Researcher: The target is the YcgL domain-containing protein Ssed_2518, from Gammaproteobacteria.

Target sequence: MICAVYKSRRKVDSYLFVEKRNVFERVPDALMKMFGEPDLVMMLPLMKRDHLGFADINKVKSELAEKGYYLQLPPPKVNLLEQHKLEIGYSRD

Starting minibinder: NELSDEVFERILEEAERYADENGLDLIMIEVRKEDGYPVFYFYYSEPGDESRPVRIIEVRVRLN

Modeller: All structures and binding outcomes here are computed, not measured.

Researcher: The first trial is V31I. Binder Val31 rests against target Leu40 and Val41, with a backbone hydrogen bond to the latter. What happens?

Modeller: Computed binding is about level, so the starting design remains the incumbent, our running best. Ile31 keeps those contacts and reaches target Met42, to no evident benefit.

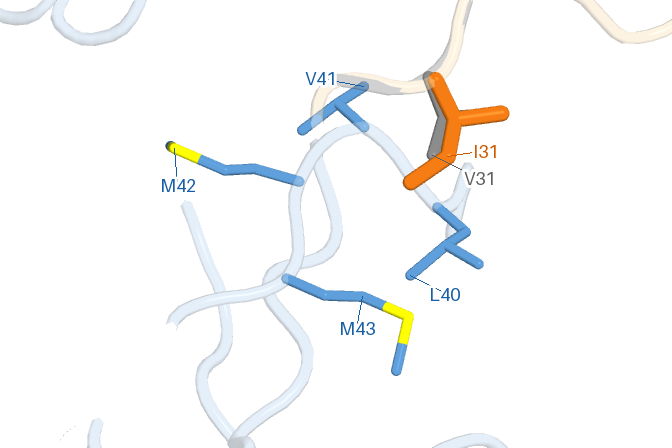
V31I near target Leu40, Val41 and Met42, with the old binder laid onto the new pose, the old side chain gray, the new orange and target residues blue. These views use one predicted model apiece and draw its polar contacts as dashes; the description keeps to bonds found in a majority of the models.

Researcher: What about E9Y? Glu9, in the binder's first helix, only grazes target Lys20.

Modeller: Computed binding goes up sharply, making this the incumbent. Tyr9 lies against target Lys20, Arg21 and Met43 and hydrogen-bonds to the Arg21 backbone. The pose shifts, adding contacts with target Ile2 and Asn22 while losing some strand packing. The ring probably covers surface that glutamate leaves exposed.

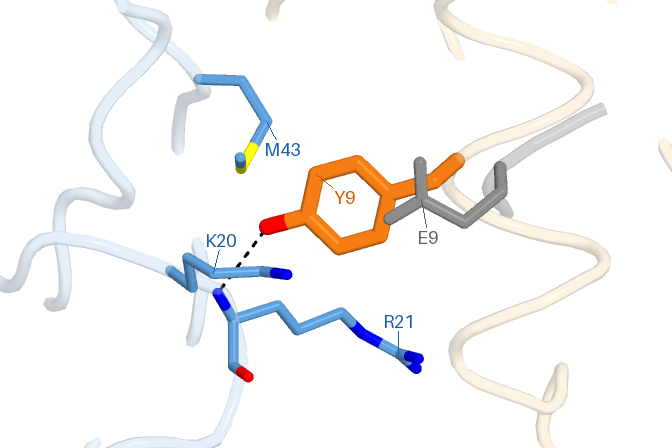
E9Y with target Lys20, Arg21 and Met43.

Researcher: And D5E with Y9D? Binder Tyr9 has those contacts, while Asp5 forms a salt bridge with target Arg21 and a hydrogen bond with Asn22.

Modeller: The pair ranks far worse. Glu5 preserves both interactions, but Asp9 has no lasting target contact. Losing the ring is the likely cause, though the edits are not separated.

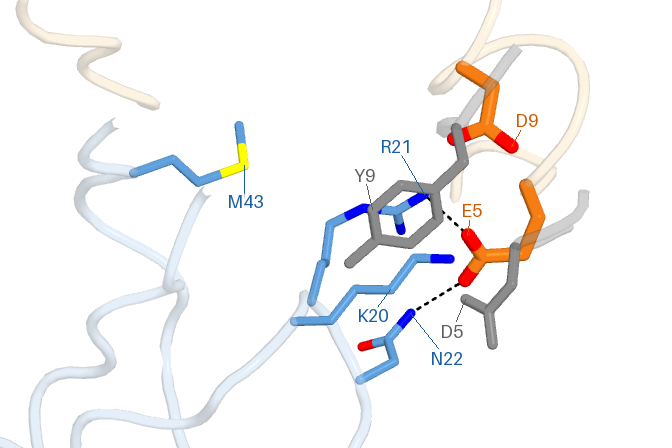
Y9D and D5E with target Lys20, Arg21, Asn22 and Met43.

Researcher: M28H and I29V change the binder's first strand. Met28 touches target Met42, while Ile29 packs against target Met43 and pairs with its backbone.

Modeller: Computed binding goes down steeply. Both new residues keep the same partners, so the contacts don't explain it. A more polar histidine or a shorter valine might suit these methionines less well.

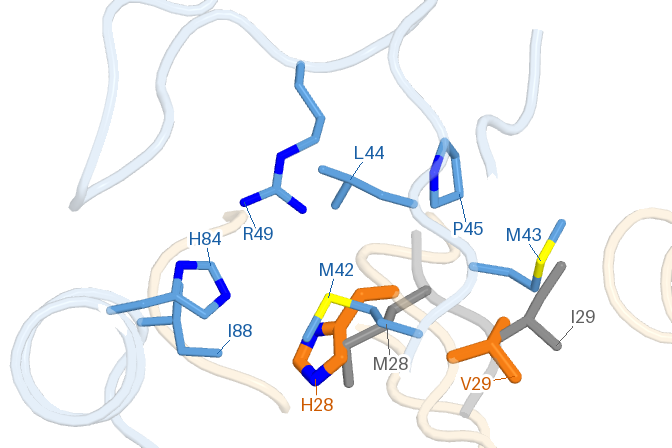
M28H and I29V with target Met42, Met43 and Leu44.

Researcher: How does S51D fare? Ser51, in a binder loop, has no stable target contact.

Modeller: It ranks about the same, and the incumbent stays. Asp51 gains a salt bridge to target Arg49 and a hydrogen bond to target His51, which may only repay the cost of shedding water.

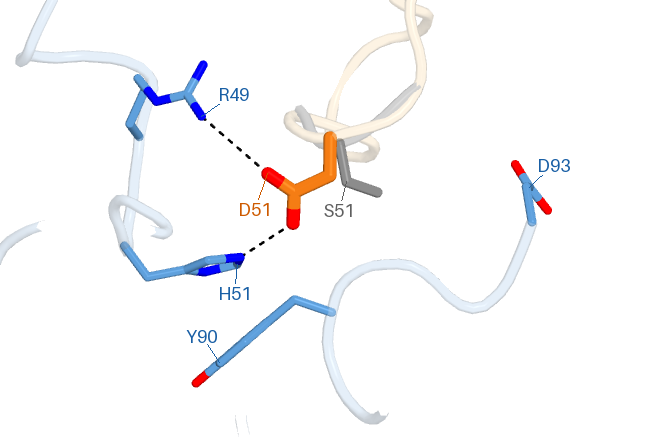
S51D with target Arg49 and His51.

Researcher: What of I29M, where binder Ile29 meets target Met43 through both side chain and backbone?

Modeller: That ranks worse. Met29 retains both interactions, so the reason is uncertain. Branched isoleucine may fit more snugly and support the strand better than flexible methionine.

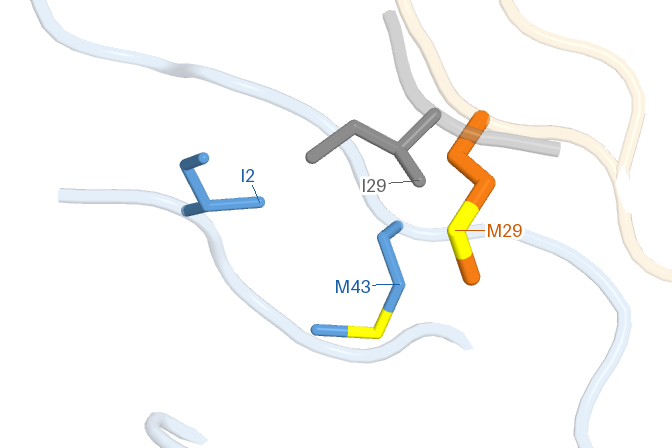
I29M with target Ile2 and Met43.

Researcher: And L12V? Leu12, on the binder helix, sits against target Ile2 and Met43.

Modeller: Computed binding goes down. Val12 loses target Met43 and only brushes Ile2, so it seems too short to reach this hydrophobic patch.

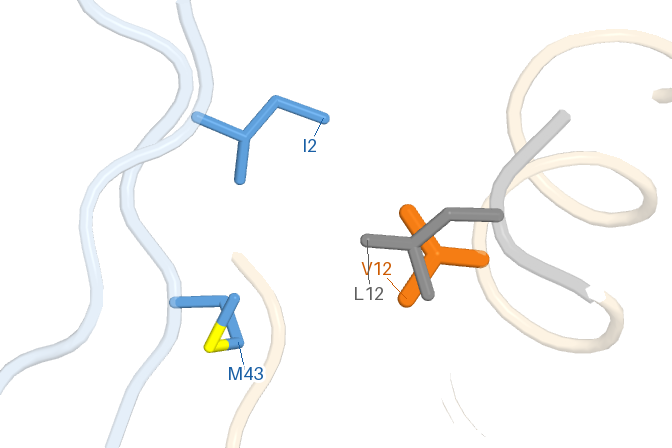
L12V with target Ile2 and Met43.

Researcher: Next, I27V with V31I. Binder Ile27 makes a backbone hydrogen bond to target Arg49; Val31 touches target Leu40 and pairs with Val41.

Modeller: The ranking hardly moves, and neither edit is kept. All those contacts persist, plausibly because the backbone bonds tolerate exchanges between similar branched residues.

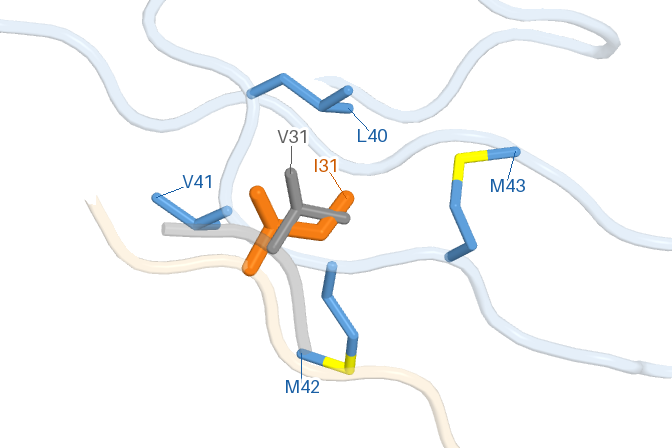
V31I with target Leu40 and Val41.

Researcher: What about I27W with I29P? These binder isoleucines make backbone bonds to target Arg49 and Met43, respectively.

Modeller: This ranks far worse, and the binder cannot be placed reliably. Proline lacks the amide hydrogen used in strand pairing, which makes it a suspect, but the bulky tryptophan could contribute.

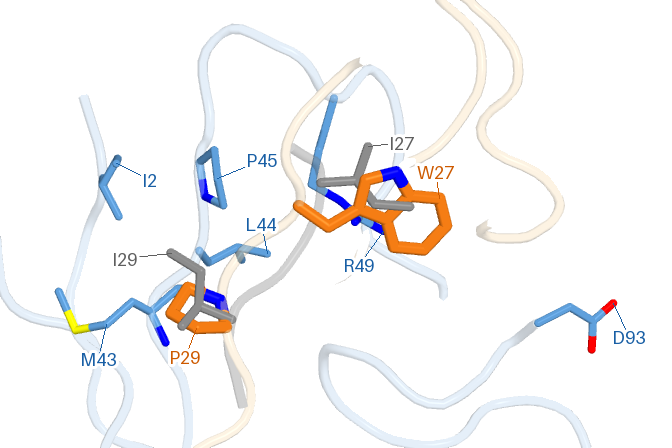
I27W and I29P laid onto the earlier design's pose, near target Met43 and Arg49.

Researcher: Then E30L with Y41T. Binder Glu30 skims target Val41 and Met42, while Tyr41, on the binder's second strand, has no steady target partner.

Modeller: Computed binding goes up, and both edits join the incumbent. Leu30 settles against target Met42, while Thr41 stays off the interface. A nonpolar neighbor probably suits that methionine, although neither edit can be credited alone.

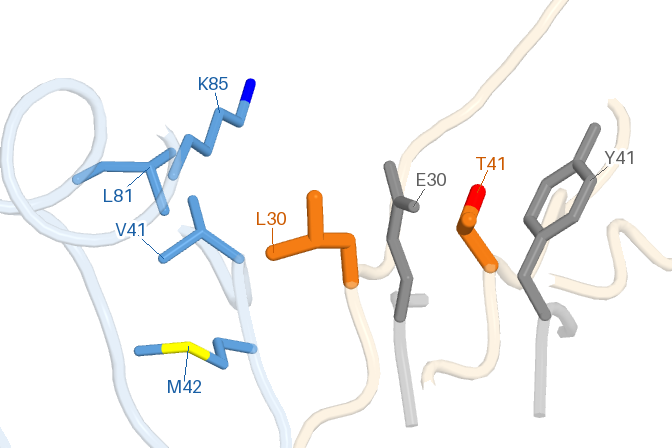
E30L and Y41T with target Val41, Met42, Leu81 and Lys85.

Researcher: How about L26F? Binder Leu26 lightly touches target Pro45 and Lys48.

Modeller: It ranks far below the incumbent. Phe26 packs against target Pro45, but binder Glu2, Asp5 and Tyr9 lose interactions with target Arg21 or Asn22. Accommodating the ring may pull the binder away from that loop.

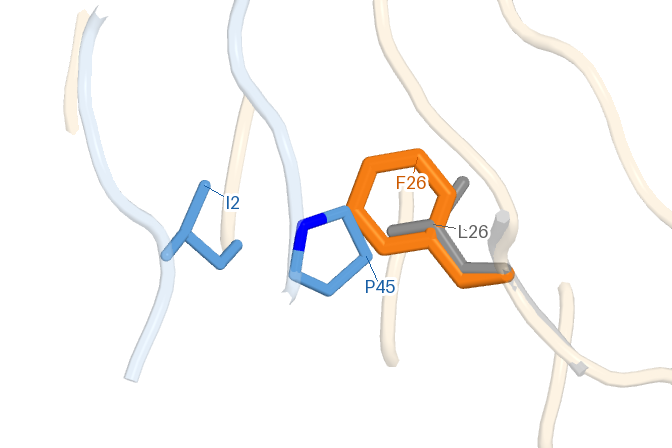
L26F with target Ile2 and Pro45.

Researcher: And I29G, at the binder isoleucine lying against target Met43?

Modeller: Computed binding goes down. Gly29 keeps the backbone bond but loses the packing, and contacts with target Asn22, Lys48 and Asp50 drop away elsewhere. Together with I29M, this suggests that isoleucine's shape matters.

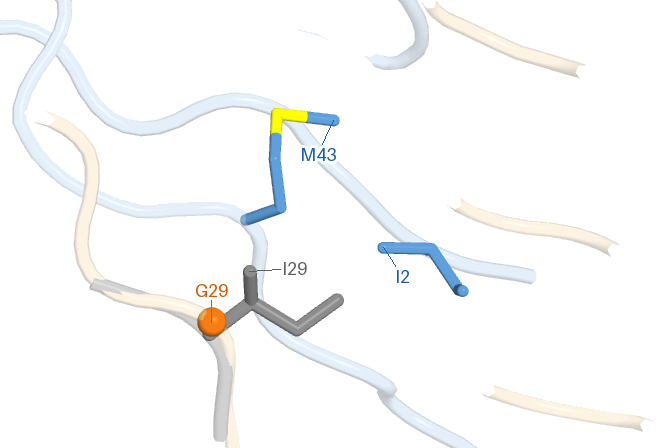
I29G with target Ile2 and Met43.

Researcher: E16M comes with Y43F. Binder Glu16 rests on target Ile2, and binder Tyr43 has no persistent target contact.

Modeller: There is no clear change in rank, so the incumbent stands. Met16 still touches target Ile2 and Phe43 gains no partner. Extra hydrophobic character apparently adds little here.

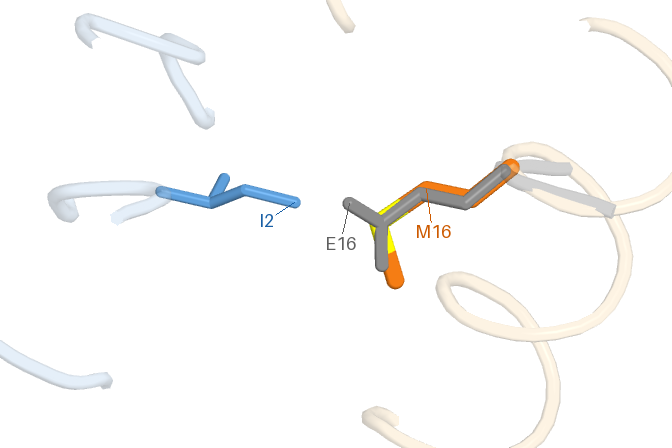
E16M with target Ile2.

Researcher: What about L26Y with Y43R? Binder Leu26 just reaches target Pro45 and Lys48, while binder Tyr43 holds nothing on the target.

Modeller: Computed binding goes down heavily, with no dependable pose. Given L26F, a ring at position 26 is a plausible cause, but the new arginine cannot be excluded.

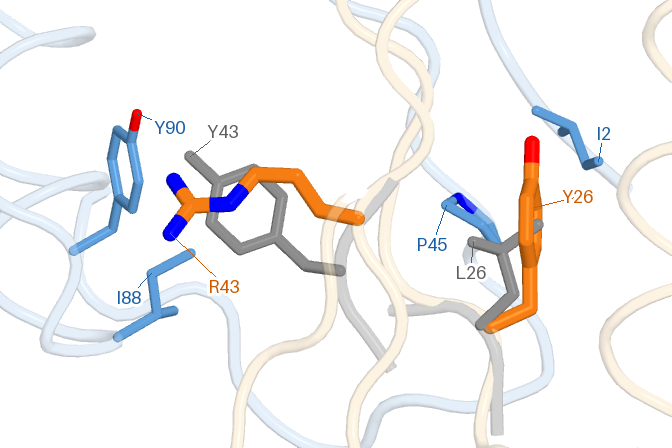
L26Y and Y43R laid onto the earlier design's pose, near target Ile2, Pro45, Ile88 and Tyr90.

Researcher: And S51L? In this incumbent, binder Ser51 grazes target Ile88.

Modeller: It roughly ties and is not kept. Leu51 finds no stable target contact, suggesting, as S51D does, that this loop position contributes little.

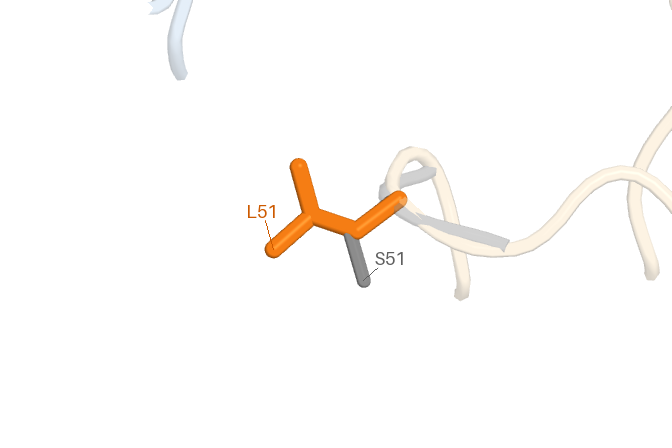
S51L, with no target residue close enough to draw.

Researcher: What does Y43M do, given that binder Tyr43 makes no steady target contact?

Modeller: Computed binding is essentially unchanged, and tyrosine stays. The methionine doesn't engage the target either, which probably explains the tolerance.

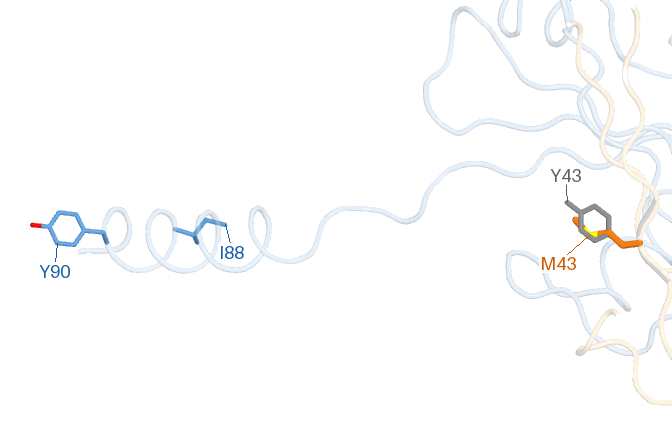
Y43M with target Ile88 and Tyr90.

Researcher: Now F8I with V31I. Binder Phe8 nestles against target Arg21, Leu40 and Met43, and Val31 pairs with the backbone of target Val41.

Modeller: The combination ranks far worse. Ile8 misses target Leu40, and binder Glu2, Leu3 and Tyr9 lose polar bonds to target Arg21, although Ile31 gains packing. Since V31I is neutral in earlier backgrounds, losing the phenylalanine is the likelier cause.

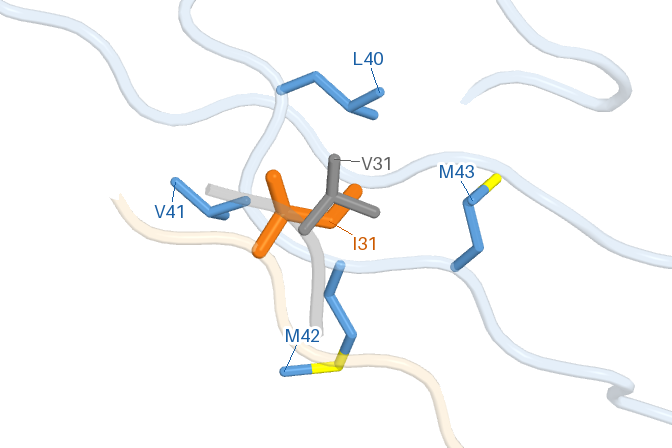
V31I with target Leu40, Val41 and Met43.

Researcher: And F8S with I29Y? Binder Phe8 and Ile29 both touch target Met43, from helix and strand respectively.

Modeller: Computed binding goes down a long way, and no trustworthy pose emerges. Serine may leave a hollow while tyrosine crowds the strand, but their effects cannot be separated.

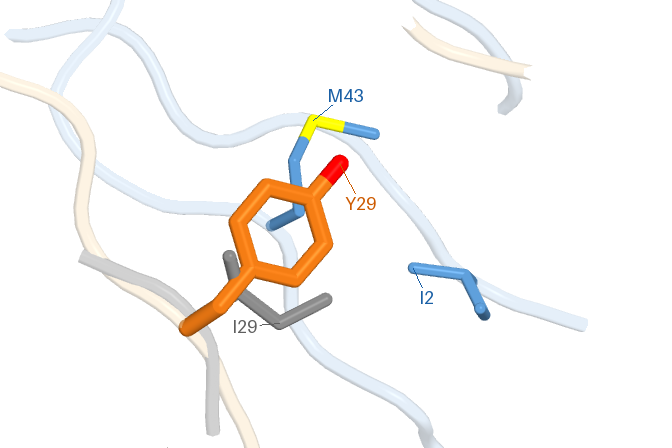
I29Y laid onto the earlier design's pose, near target Ile2 and Met43.

Researcher: What about P38Q? Pro38, on the binder's second strand, has no lasting target contact.

Modeller: It ranks better and becomes the incumbent. Gln38 also stays off the target, while the hydrogen bond to target Asn22 passes from binder Asp5 to Glu2. The contacts don't explain the gain; replacing proline may steady the binder's sheet.

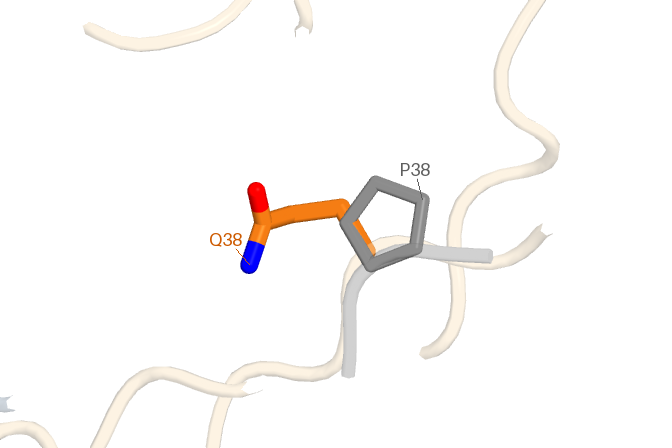
P38Q, with no target residue close enough to draw.

Researcher: Which design is best overall?

Modeller: The one carrying E9Y, E30L, Y41T and P38Q. It ranks far better than the start and has a confidently predicted interface.

Final sequence: NELSDEVFYRILEEAERYADENGLDLIMILVRKEDGYQVFTFYYSEPGDESRPVRIIEVRVRLN

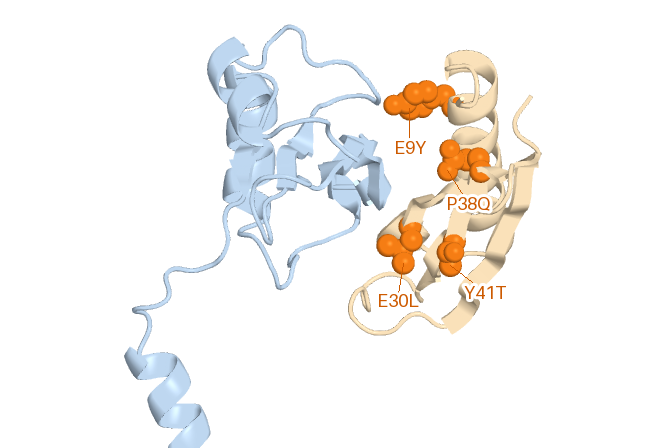
The final complex, with the target pale blue, the binder pale orange and side chains that differ from the start as orange spheres.

Researcher: What does this target want from a binder?

Modeller: The predictions favor a helix and a strand meeting around target Met43. On the binder helix, they favor aromatic Phe8 and Tyr9 against target Arg21 and Met43, Leu12 with enough reach for target Ile2 and Met43, and nearby acidic residues facing Arg21.

On the binder strand, positions 29 and 31 pair with the backbones of target Met43 and Val41. Isoleucine is preferred at 29, while valine or isoleucine serves at 31. The best design places nonpolar Met28 and Leu30 against target Met42, with Leu30 supported only in combination with binder Thr41. Away from the interface, glutamine is favored over proline at binder position 38.

The predictions argue against rings at binder position 26, smaller side chains at 8, 9 or 12, and replacing Ile29, though some of that evidence comes from paired edits. Binder position 51 offers little predicted gain, even when it acquires a salt bridge.